Reshaping a nanobody against a bacterial histidine triad nucleotide-binding protein

The starting design is a nanobody that sits against a bacterial histidine triad nucleotide-binding protein using its three CDR loops and part of its framework. None of these binders was made or tested; the structures and binding effects are all predictions.

Target: MCVFCQIIKKQINSEIVYEDEKMMVIKDINPKAPVHLLLFPKRHIESLVTLRLKDRLLIEGLIWKAKSLAEEQGFASNGYKLVLNCGQGAGQVVPHLHLHLLSGADFSKWPV

Starting nanobody: EVQLVESGGGLVQAGGSLRLFCAASGFTFENDVLAWLRQAPGKRREWVALISPSGRTLYAKSVKDRFTISRDNAKNTVSLQMNSLKPEDTAIYFCAKISYYGFIGTMSWGQGTQVTVSS

In silico complex, binder last:
């Protein structure tokens, strides 16, 4: 069971920013920027590789929620980065599809 | 090469205590999230406790207030103090580290140490 599934089941505490029937948004325990949020569906989808056509609205919802949070929390005009790593070779650690929302760092020094 | 070696497991009676240790070779823990996971017989592996470089901790509900994760960056170790042990805590316990370069993460873990809690 991945750590996000344990968090969704409330088996591990987390700093929850948003939650509904389909998704959860939490603060990263080890943030890489002043804003570092993780957005993921409650249903366990390992990555884009296993994403099915019937699930495409979940990805739309994650991106739309990230946009909304940036506006609501007041950092949209500063710029923000959305990162979705697919697979271990791309740096995906938790085998549960998730979107990073990052803001407030000097991203010019980052590799992408 | 990254190597993580767990120690301190064993047989203990219910209500007893054990302290697990994890040592690293080939790297330092200083900037990594460290964790303990466990796998009971016939069960999936589950996360037990996590600790950030800044010392922020998260615990599974089933072990909260009984287990304490701590790190010693000078000795390059992470430990798990387990108090008030129950038979349900019987499992192989794994130490893990999660390293990031920017947002690119990697995870490593060791071979595990057996903890057996008898009634």
């Amino acid at each position: 069971m991945c750590v996000f599934c344990q968090i969704i089941k409330k088996q591990i505490n987390s700093e929850i920013v948003y939650e509904d029937e389909k998704m959860m948004v939490i603060k990263d325990i080890n943030p890489k920027a002043p804003v570092h949020l993780l957005l993921f569906p409650k249903r366990h989808i390992e990555s884009l590789v296993t994403l099915r056509l019937k699930d495409r609205l979940l990805i739309e919802g994650l991106i739309w929620k990230a946009k909304s949070l940036a506006e609501e929390q007041g950092f949209a005009s500063n710029g923000y980065k959305l990162v979705l790593n697919c697979g271990q070779g791309a740096g995906q650690v938790v085998p549960h599809l998730h979107l990073h929302l990052l803001s407030g760092a000097d991203f010019s020094k980052w590799p992408v | 090469e990254v190597q993580l070696v767990e120690s301190g497991g064993g047989l203990v009676q219910a209500g007893g205590s054990l302290r697990l240790f994890c040592a690293a070779s080939g790297f330092t823990f200083e900037n990594d999230v460290l964790a303990w996971l466990r796998q009971a017989p016939g069960k999936r592996r589950e996360w037990v406790a996590l600790i950030s470089p800044s010392g922020r901790t998260l615990y599974a509900k089933s072990v909260k207030d009984r287990f304490t994760i701590s790190r010693d960056n000078a000795k390059n170790t992470v430990s798990l103090q387990m108090n008030s042990l129950k038979p349900e805590d019987t499992a192989i316990y794994f130490c893990a580290k999660i390293s990031y370069y920017g947002f690119i993460g990697t995870m490593s873990w060791g071979q595990g140490t057996q903890v057996t809690v008898s009634s």

Numbering runs sequentially along each chain rather than by an antibody scheme. In CDR3, I98 and M107 rest on target V93, Y100 on target K32, and I104 on target G91, whose backbone hydrogen-bonds with that of binder G105. Binder F103 lies against target V83, W110 and V112, with a backbone hydrogen bond to target N85.

In CDR1 and CDR2, V33 and P53 meet target N30, S52 meets target I29, and L58 spans target I12 and I29. Framework W47 covers target V3 and Q6, while R45 and K61 form backbone hydrogen bonds with target M1 and Q11. Every substitution below is made in the binder, starting from the baseline, the best design so far.

What does T106K do in CDR3? Computed binding stays about level, and the baseline stands. Threonine and lysine both only graze target V93, which may be why the added length and charge matter little.

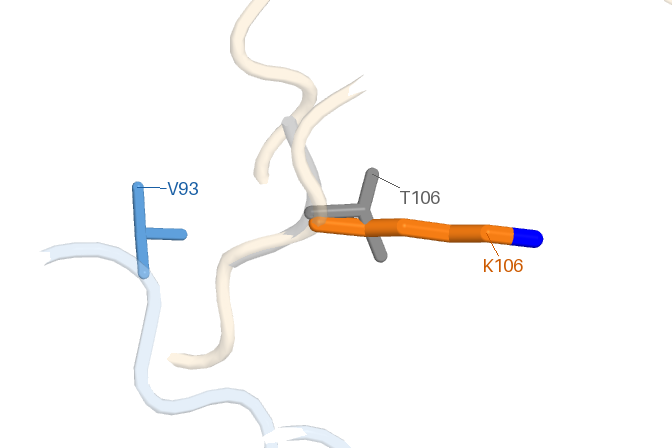
T106K beside target V93, with the old side chain gray, the new one orange and target residues blue. In every panel, a dashed line is a polar contact in that particular model; the text goes by what most predictions agree on, which may be fewer bonds.

How does F103L fare in the same loop? It is predicted to boost binding and becomes the baseline. Leucine keeps the contacts with target V83 and W110 and the backbone hydrogen bond to N85, while giving up V112 and gaining K32, H100 and L102. A smaller, branched hydrophobic side chain seems to fit this partly nonpolar pocket better than a flat ring.

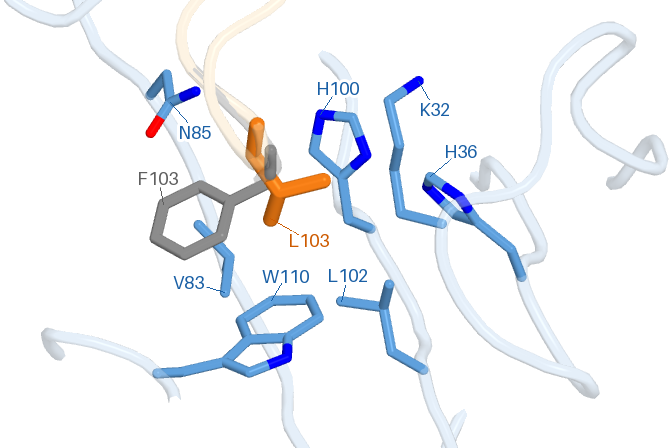
F103L among target K32, H36, V83, N85, H100, L102 and W110.

What happens with R56N/L103F/G105S? Predicted affinity is far lower. In the baseline, R56 of CDR2 leans on target I29 and G105 bonds to target G91, but the mutant cannot be placed reliably. Undoing the leucine probably costs something, and serine may disturb a backbone shape suited to glycine, though their shares are unknown.

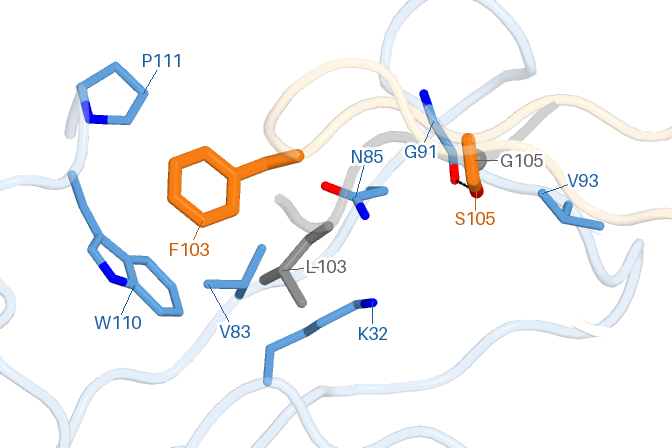
L103F/G105S with target K32, V83, N85, G91, V93 and W110.

What does T106K do now that L103 is present? Predicted affinity is again essentially unchanged, so T106 stays. Either side chain remains at the fringe of target V93.

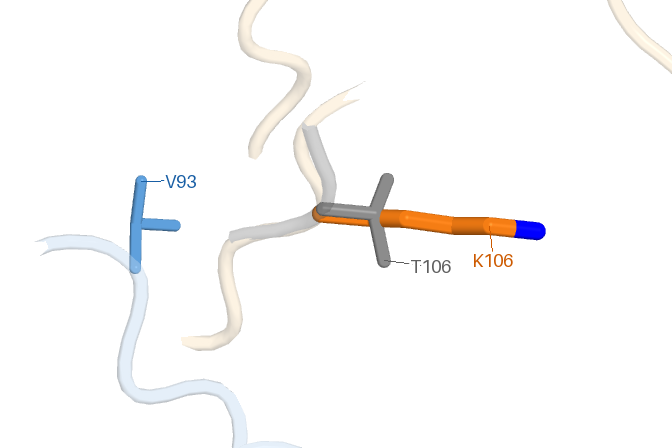
T106K next to target V93.

What about Y59H in CDR2? Computed binding holds steady, and the substitution is not kept. Both rings merely brush target Q11, I12 and N13, suggesting that little depends on the tyrosine.

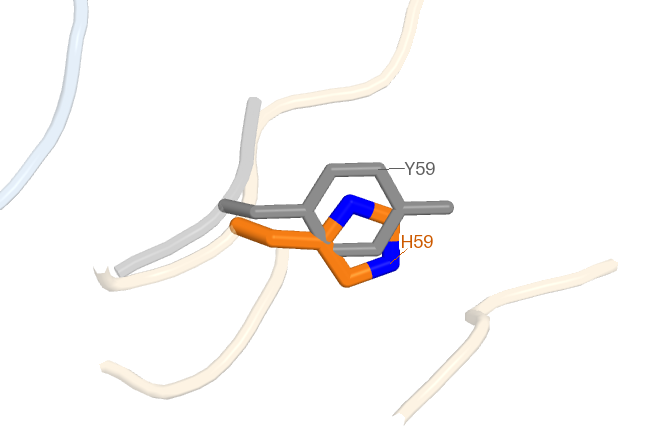
Y59H, with no target residue near enough to draw.

How does Y59W/G105I/M107Y compare? It is predicted to bind far more weakly. All three residues grow, including the glycine bonded to target G91 and the methionine against target V93. Crowding there is plausible, but the model gives no dependable arrangement in which to check it.

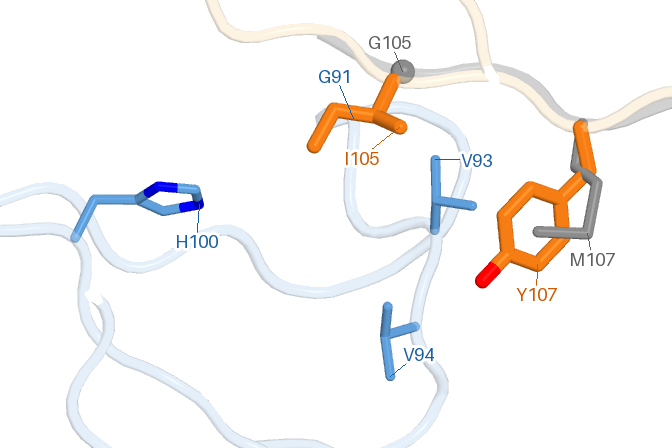
G105I/M107Y with target G91, V93, V94 and H100.

What comes of L50D/S52G/Y59D, all in CDR2? Computed binding goes down sharply. In the baseline, L50 lightly touches target V3 and I29, and S52 rests on target I29; the mutant's position is uncertain. A carboxylate near these nonpolar residues could be costly, as could losing the serine side chain.

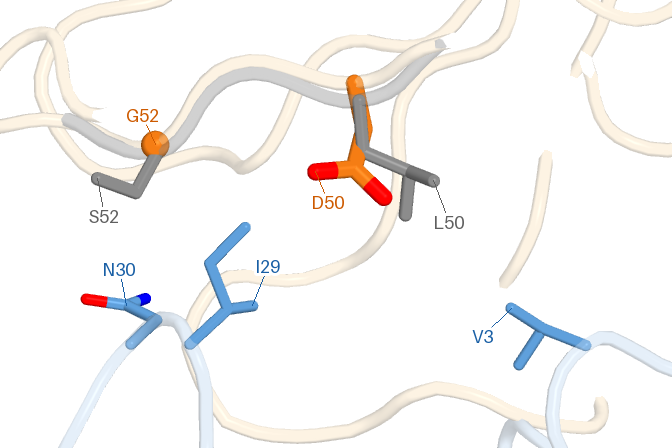
L50D/S52G laid onto the baseline pose, with target V3, I29 and N30.

What is the effect of P53R/L103F/G105S? Predicted affinity is much lower, and the binding mode is left in doubt. The mutant replaces the rigid proline against target N30, the leucine by target V83 and the glycine at target G91. It shares L103F/G105S with an earlier large loss, which casts suspicion on that pair without clearing the arginine.

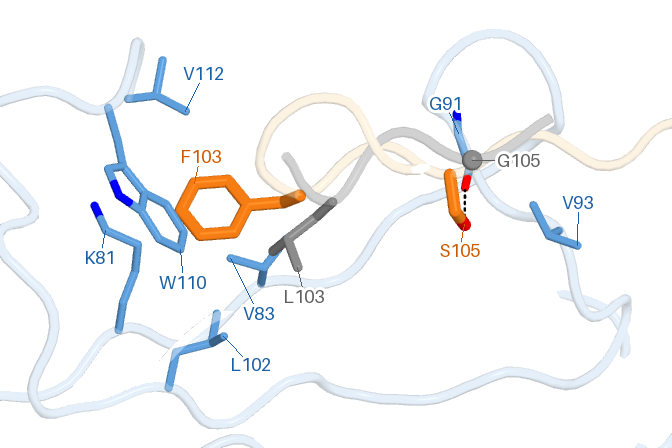
L103F/G105S with target K81, V83, G91, V93, L102, W110 and V112.

Where does L50N/Y59W/L103Y lead? It is predicted to diminish binding greatly, and no trustworthy complex emerges. Tyrosine returns a ring to the pocket by target V83 and W110, where leucine outperforms phenylalanine. That may contribute, but so may the polar residue at binder position 50 or the bulkier one at 59.

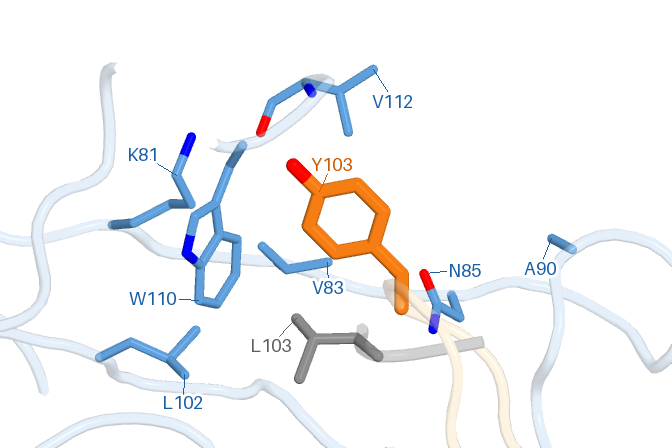
L103Y laid onto the baseline pose, near target V83, N85, L102 and W110.

How does R56M/G105H/M107F fare? Computed binding goes down steeply, with no reliable placement on the target. Methionine removes the charge beside target I29, while two rings arrive where CDR3 meets target G91 and V93. That stretch may lack room for them, although no single substitution can be blamed.

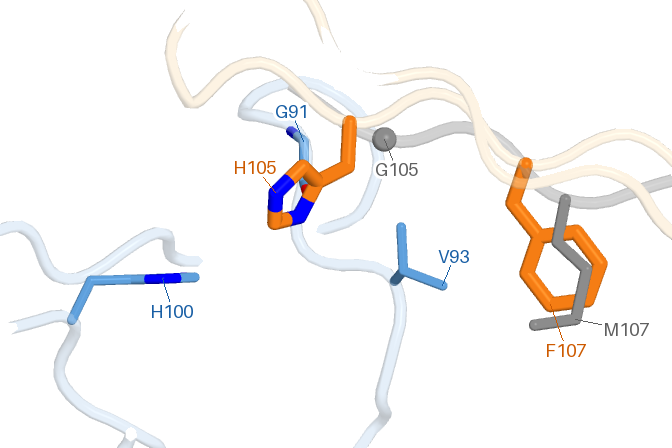
G105H/M107F with target G91, V93 and H100.

What does I98F do on its own? The mutant is predicted to bind far more weakly, and here the loss belongs to one substitution. Isoleucine sits against target V93, a natural match of two branched nonpolar side chains. The larger ring may clash or reshape CDR3, but its contacts cannot be established.

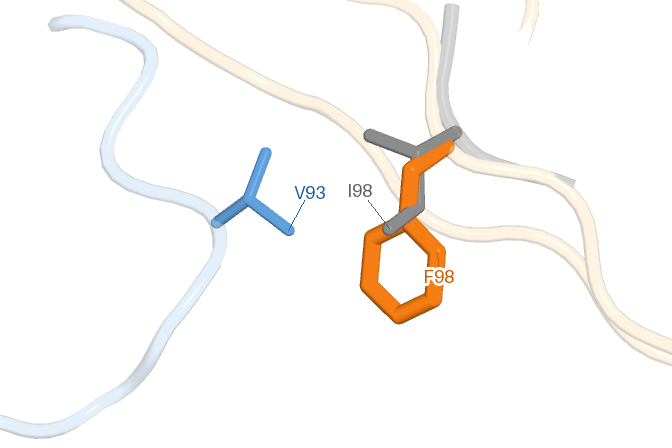
I98F laid onto the baseline pose, beside target V93.

What follows from G102Q/L103I/I104P, three neighbours in CDR3? Predicted affinity is far lower, and the complex is too uncertain to interpret. In the baseline, G102 skims target K32, L103 fills the pocket and I104 lies on target G91. Losing a glycine and gaining a proline both restrict the backbone, and isoleucine branches closer to it than leucine, so the loop may no longer fit.

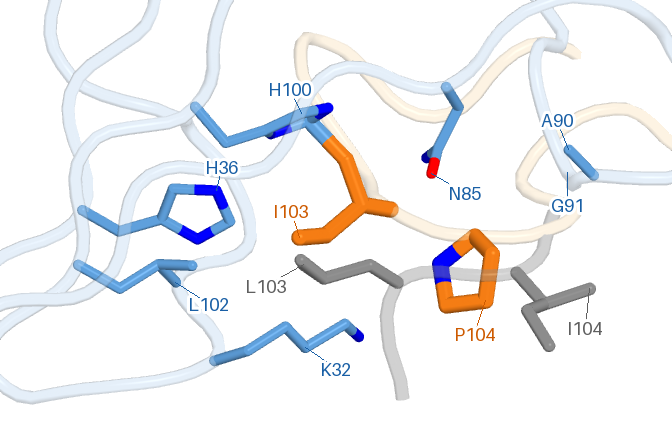
L103I/I104P with target K32, H36, N85, A90, G91, H100 and L102.

What about V33L/Y59V/I104N, one substitution in each CDR? Computed binding goes up, and this mutant becomes the baseline. Binder residue 33 trades target N30 for I29, a better chemical partner for a nonpolar side chain. V59 only brushes target I12 and N13, and N104 exchanges firm contact with target G91 for light contact with N85, A90 and G91. The new hydrophobic pairing could explain the gain, but none of the three is tested alone.

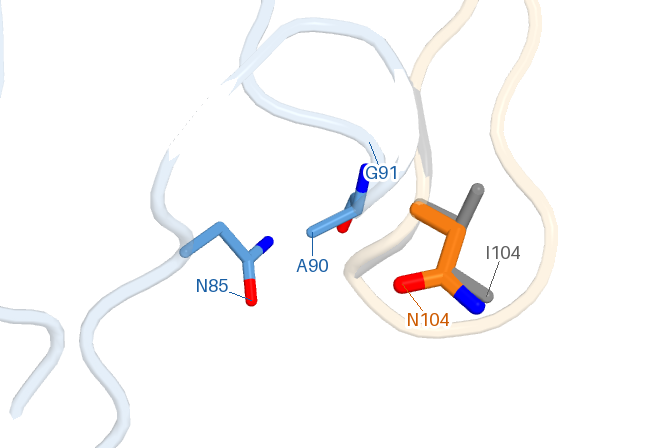
I104N near target N85, A90 and G91.

How does T57D/N104E/M107V compare? It is predicted to diminish binding by a wide margin. Binder residue 57 still grazes target I29, valine keeps the contact with target V93, and glutamate lies more fully on target G91 than asparagine does. These contacts do not explain the loss; the two added negative charges or the shorter side chain at 107 are possible causes.

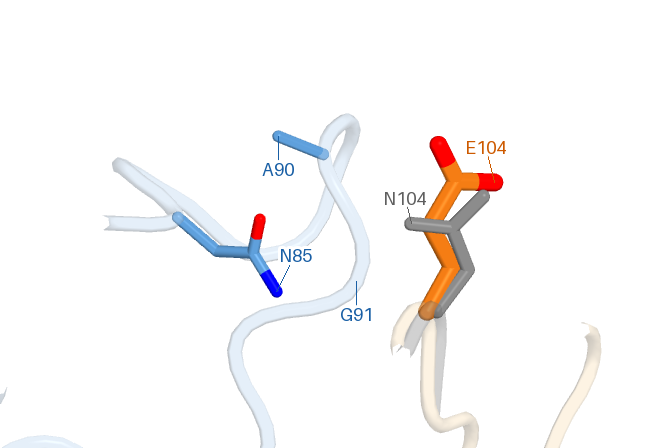
N104E near target N85, A90 and G91.

What happens with R56Y/Y101W/N104L? This mutant is predicted to bind much more weakly, and where it sits is unclear. It alters the contacts of R56 with target I29 and of Y101 with target P111, and puts a nonpolar group back near target G91. Since earlier baselines accommodate isoleucine at 104, the new rings are plausible culprits, though leucine cannot be excluded.

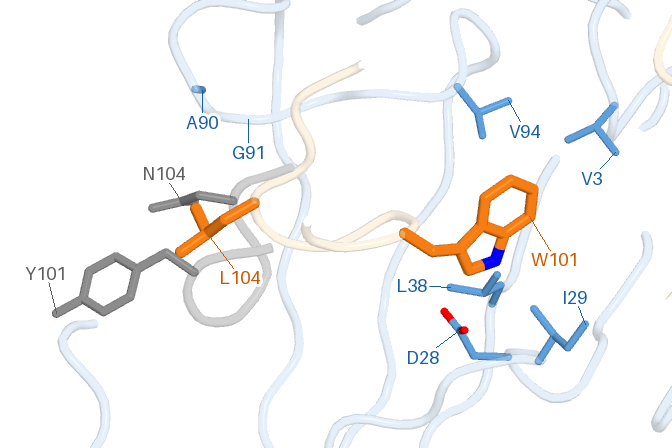
Y101W/N104L laid onto the baseline pose, with target residues including D28, I29, A90 and G91.

What does I98F do on the present baseline? Once more, computed binding goes down sharply, and the model settles on no dependable complex. The same result in two backgrounds suggests that the space by target V93 suits isoleucine much better than phenylalanine.

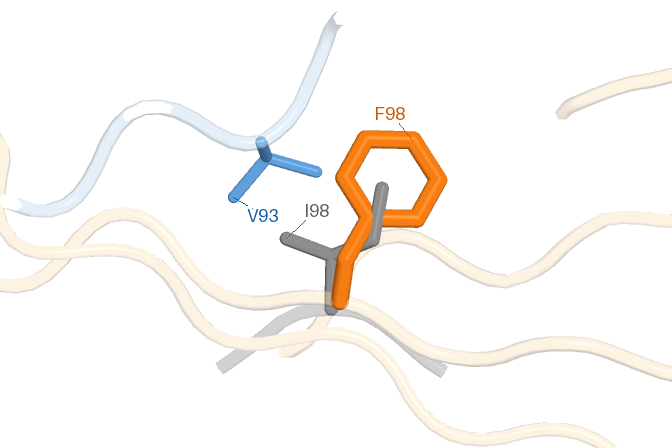
I98F beside target V93.

The best design overall carries V33L/Y59V/F103L/I104N. It is predicted to bind far more tightly than the starting nanobody, with moderate confidence in the modelled interface.

Final nanobody: EVQLVESGGGLVQAGGSLRLFCAASGFTFENDLLAWLRQAPGKRREWVALISPSGRTLVAKSVKDRFTISRDNAKNTVSLQMNSLKPEDTAIYFCAKISYYGLNGTMSWGQGTQVTVSS

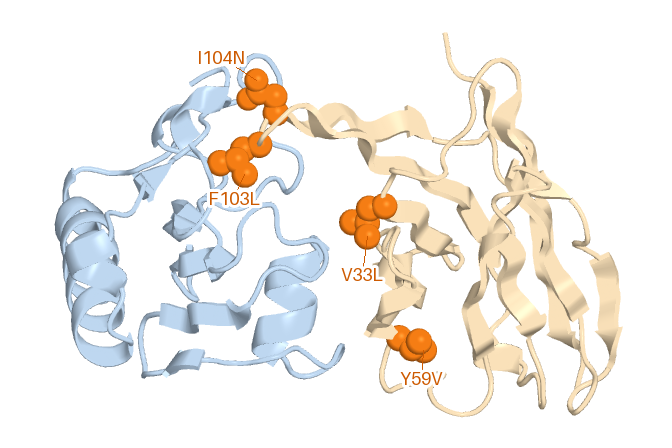
The final complex, with the target pale blue, the binder pale orange and the V33L/Y59V/F103L/I104N side chains as orange spheres.

Against this target, the predictions favor a CDR3 with leucine at 103 in the pocket formed by target K32, V83, H100, L102 and W110. They also favor keeping nonaromatic, hydrophobic I98 and M107 on target V93, and glycine at 105 for its backbone bond with target G91. Binder Y100 and Y101 add aromatic contacts with target K32 and P111.

Elsewhere, the favored design gathers L33, R56 and L58 around target I29, keeps P53 on target N30, and retains the framework contacts of R45, W47 and K61. Peripheral binder positions 59 and 106 tolerate some change. The predictions argue most directly against phenylalanine at 98 or 103. Less certainly, since these come only in combination, they disfavor any side chain at 105, rings at 107 and added acidic residues along the interface.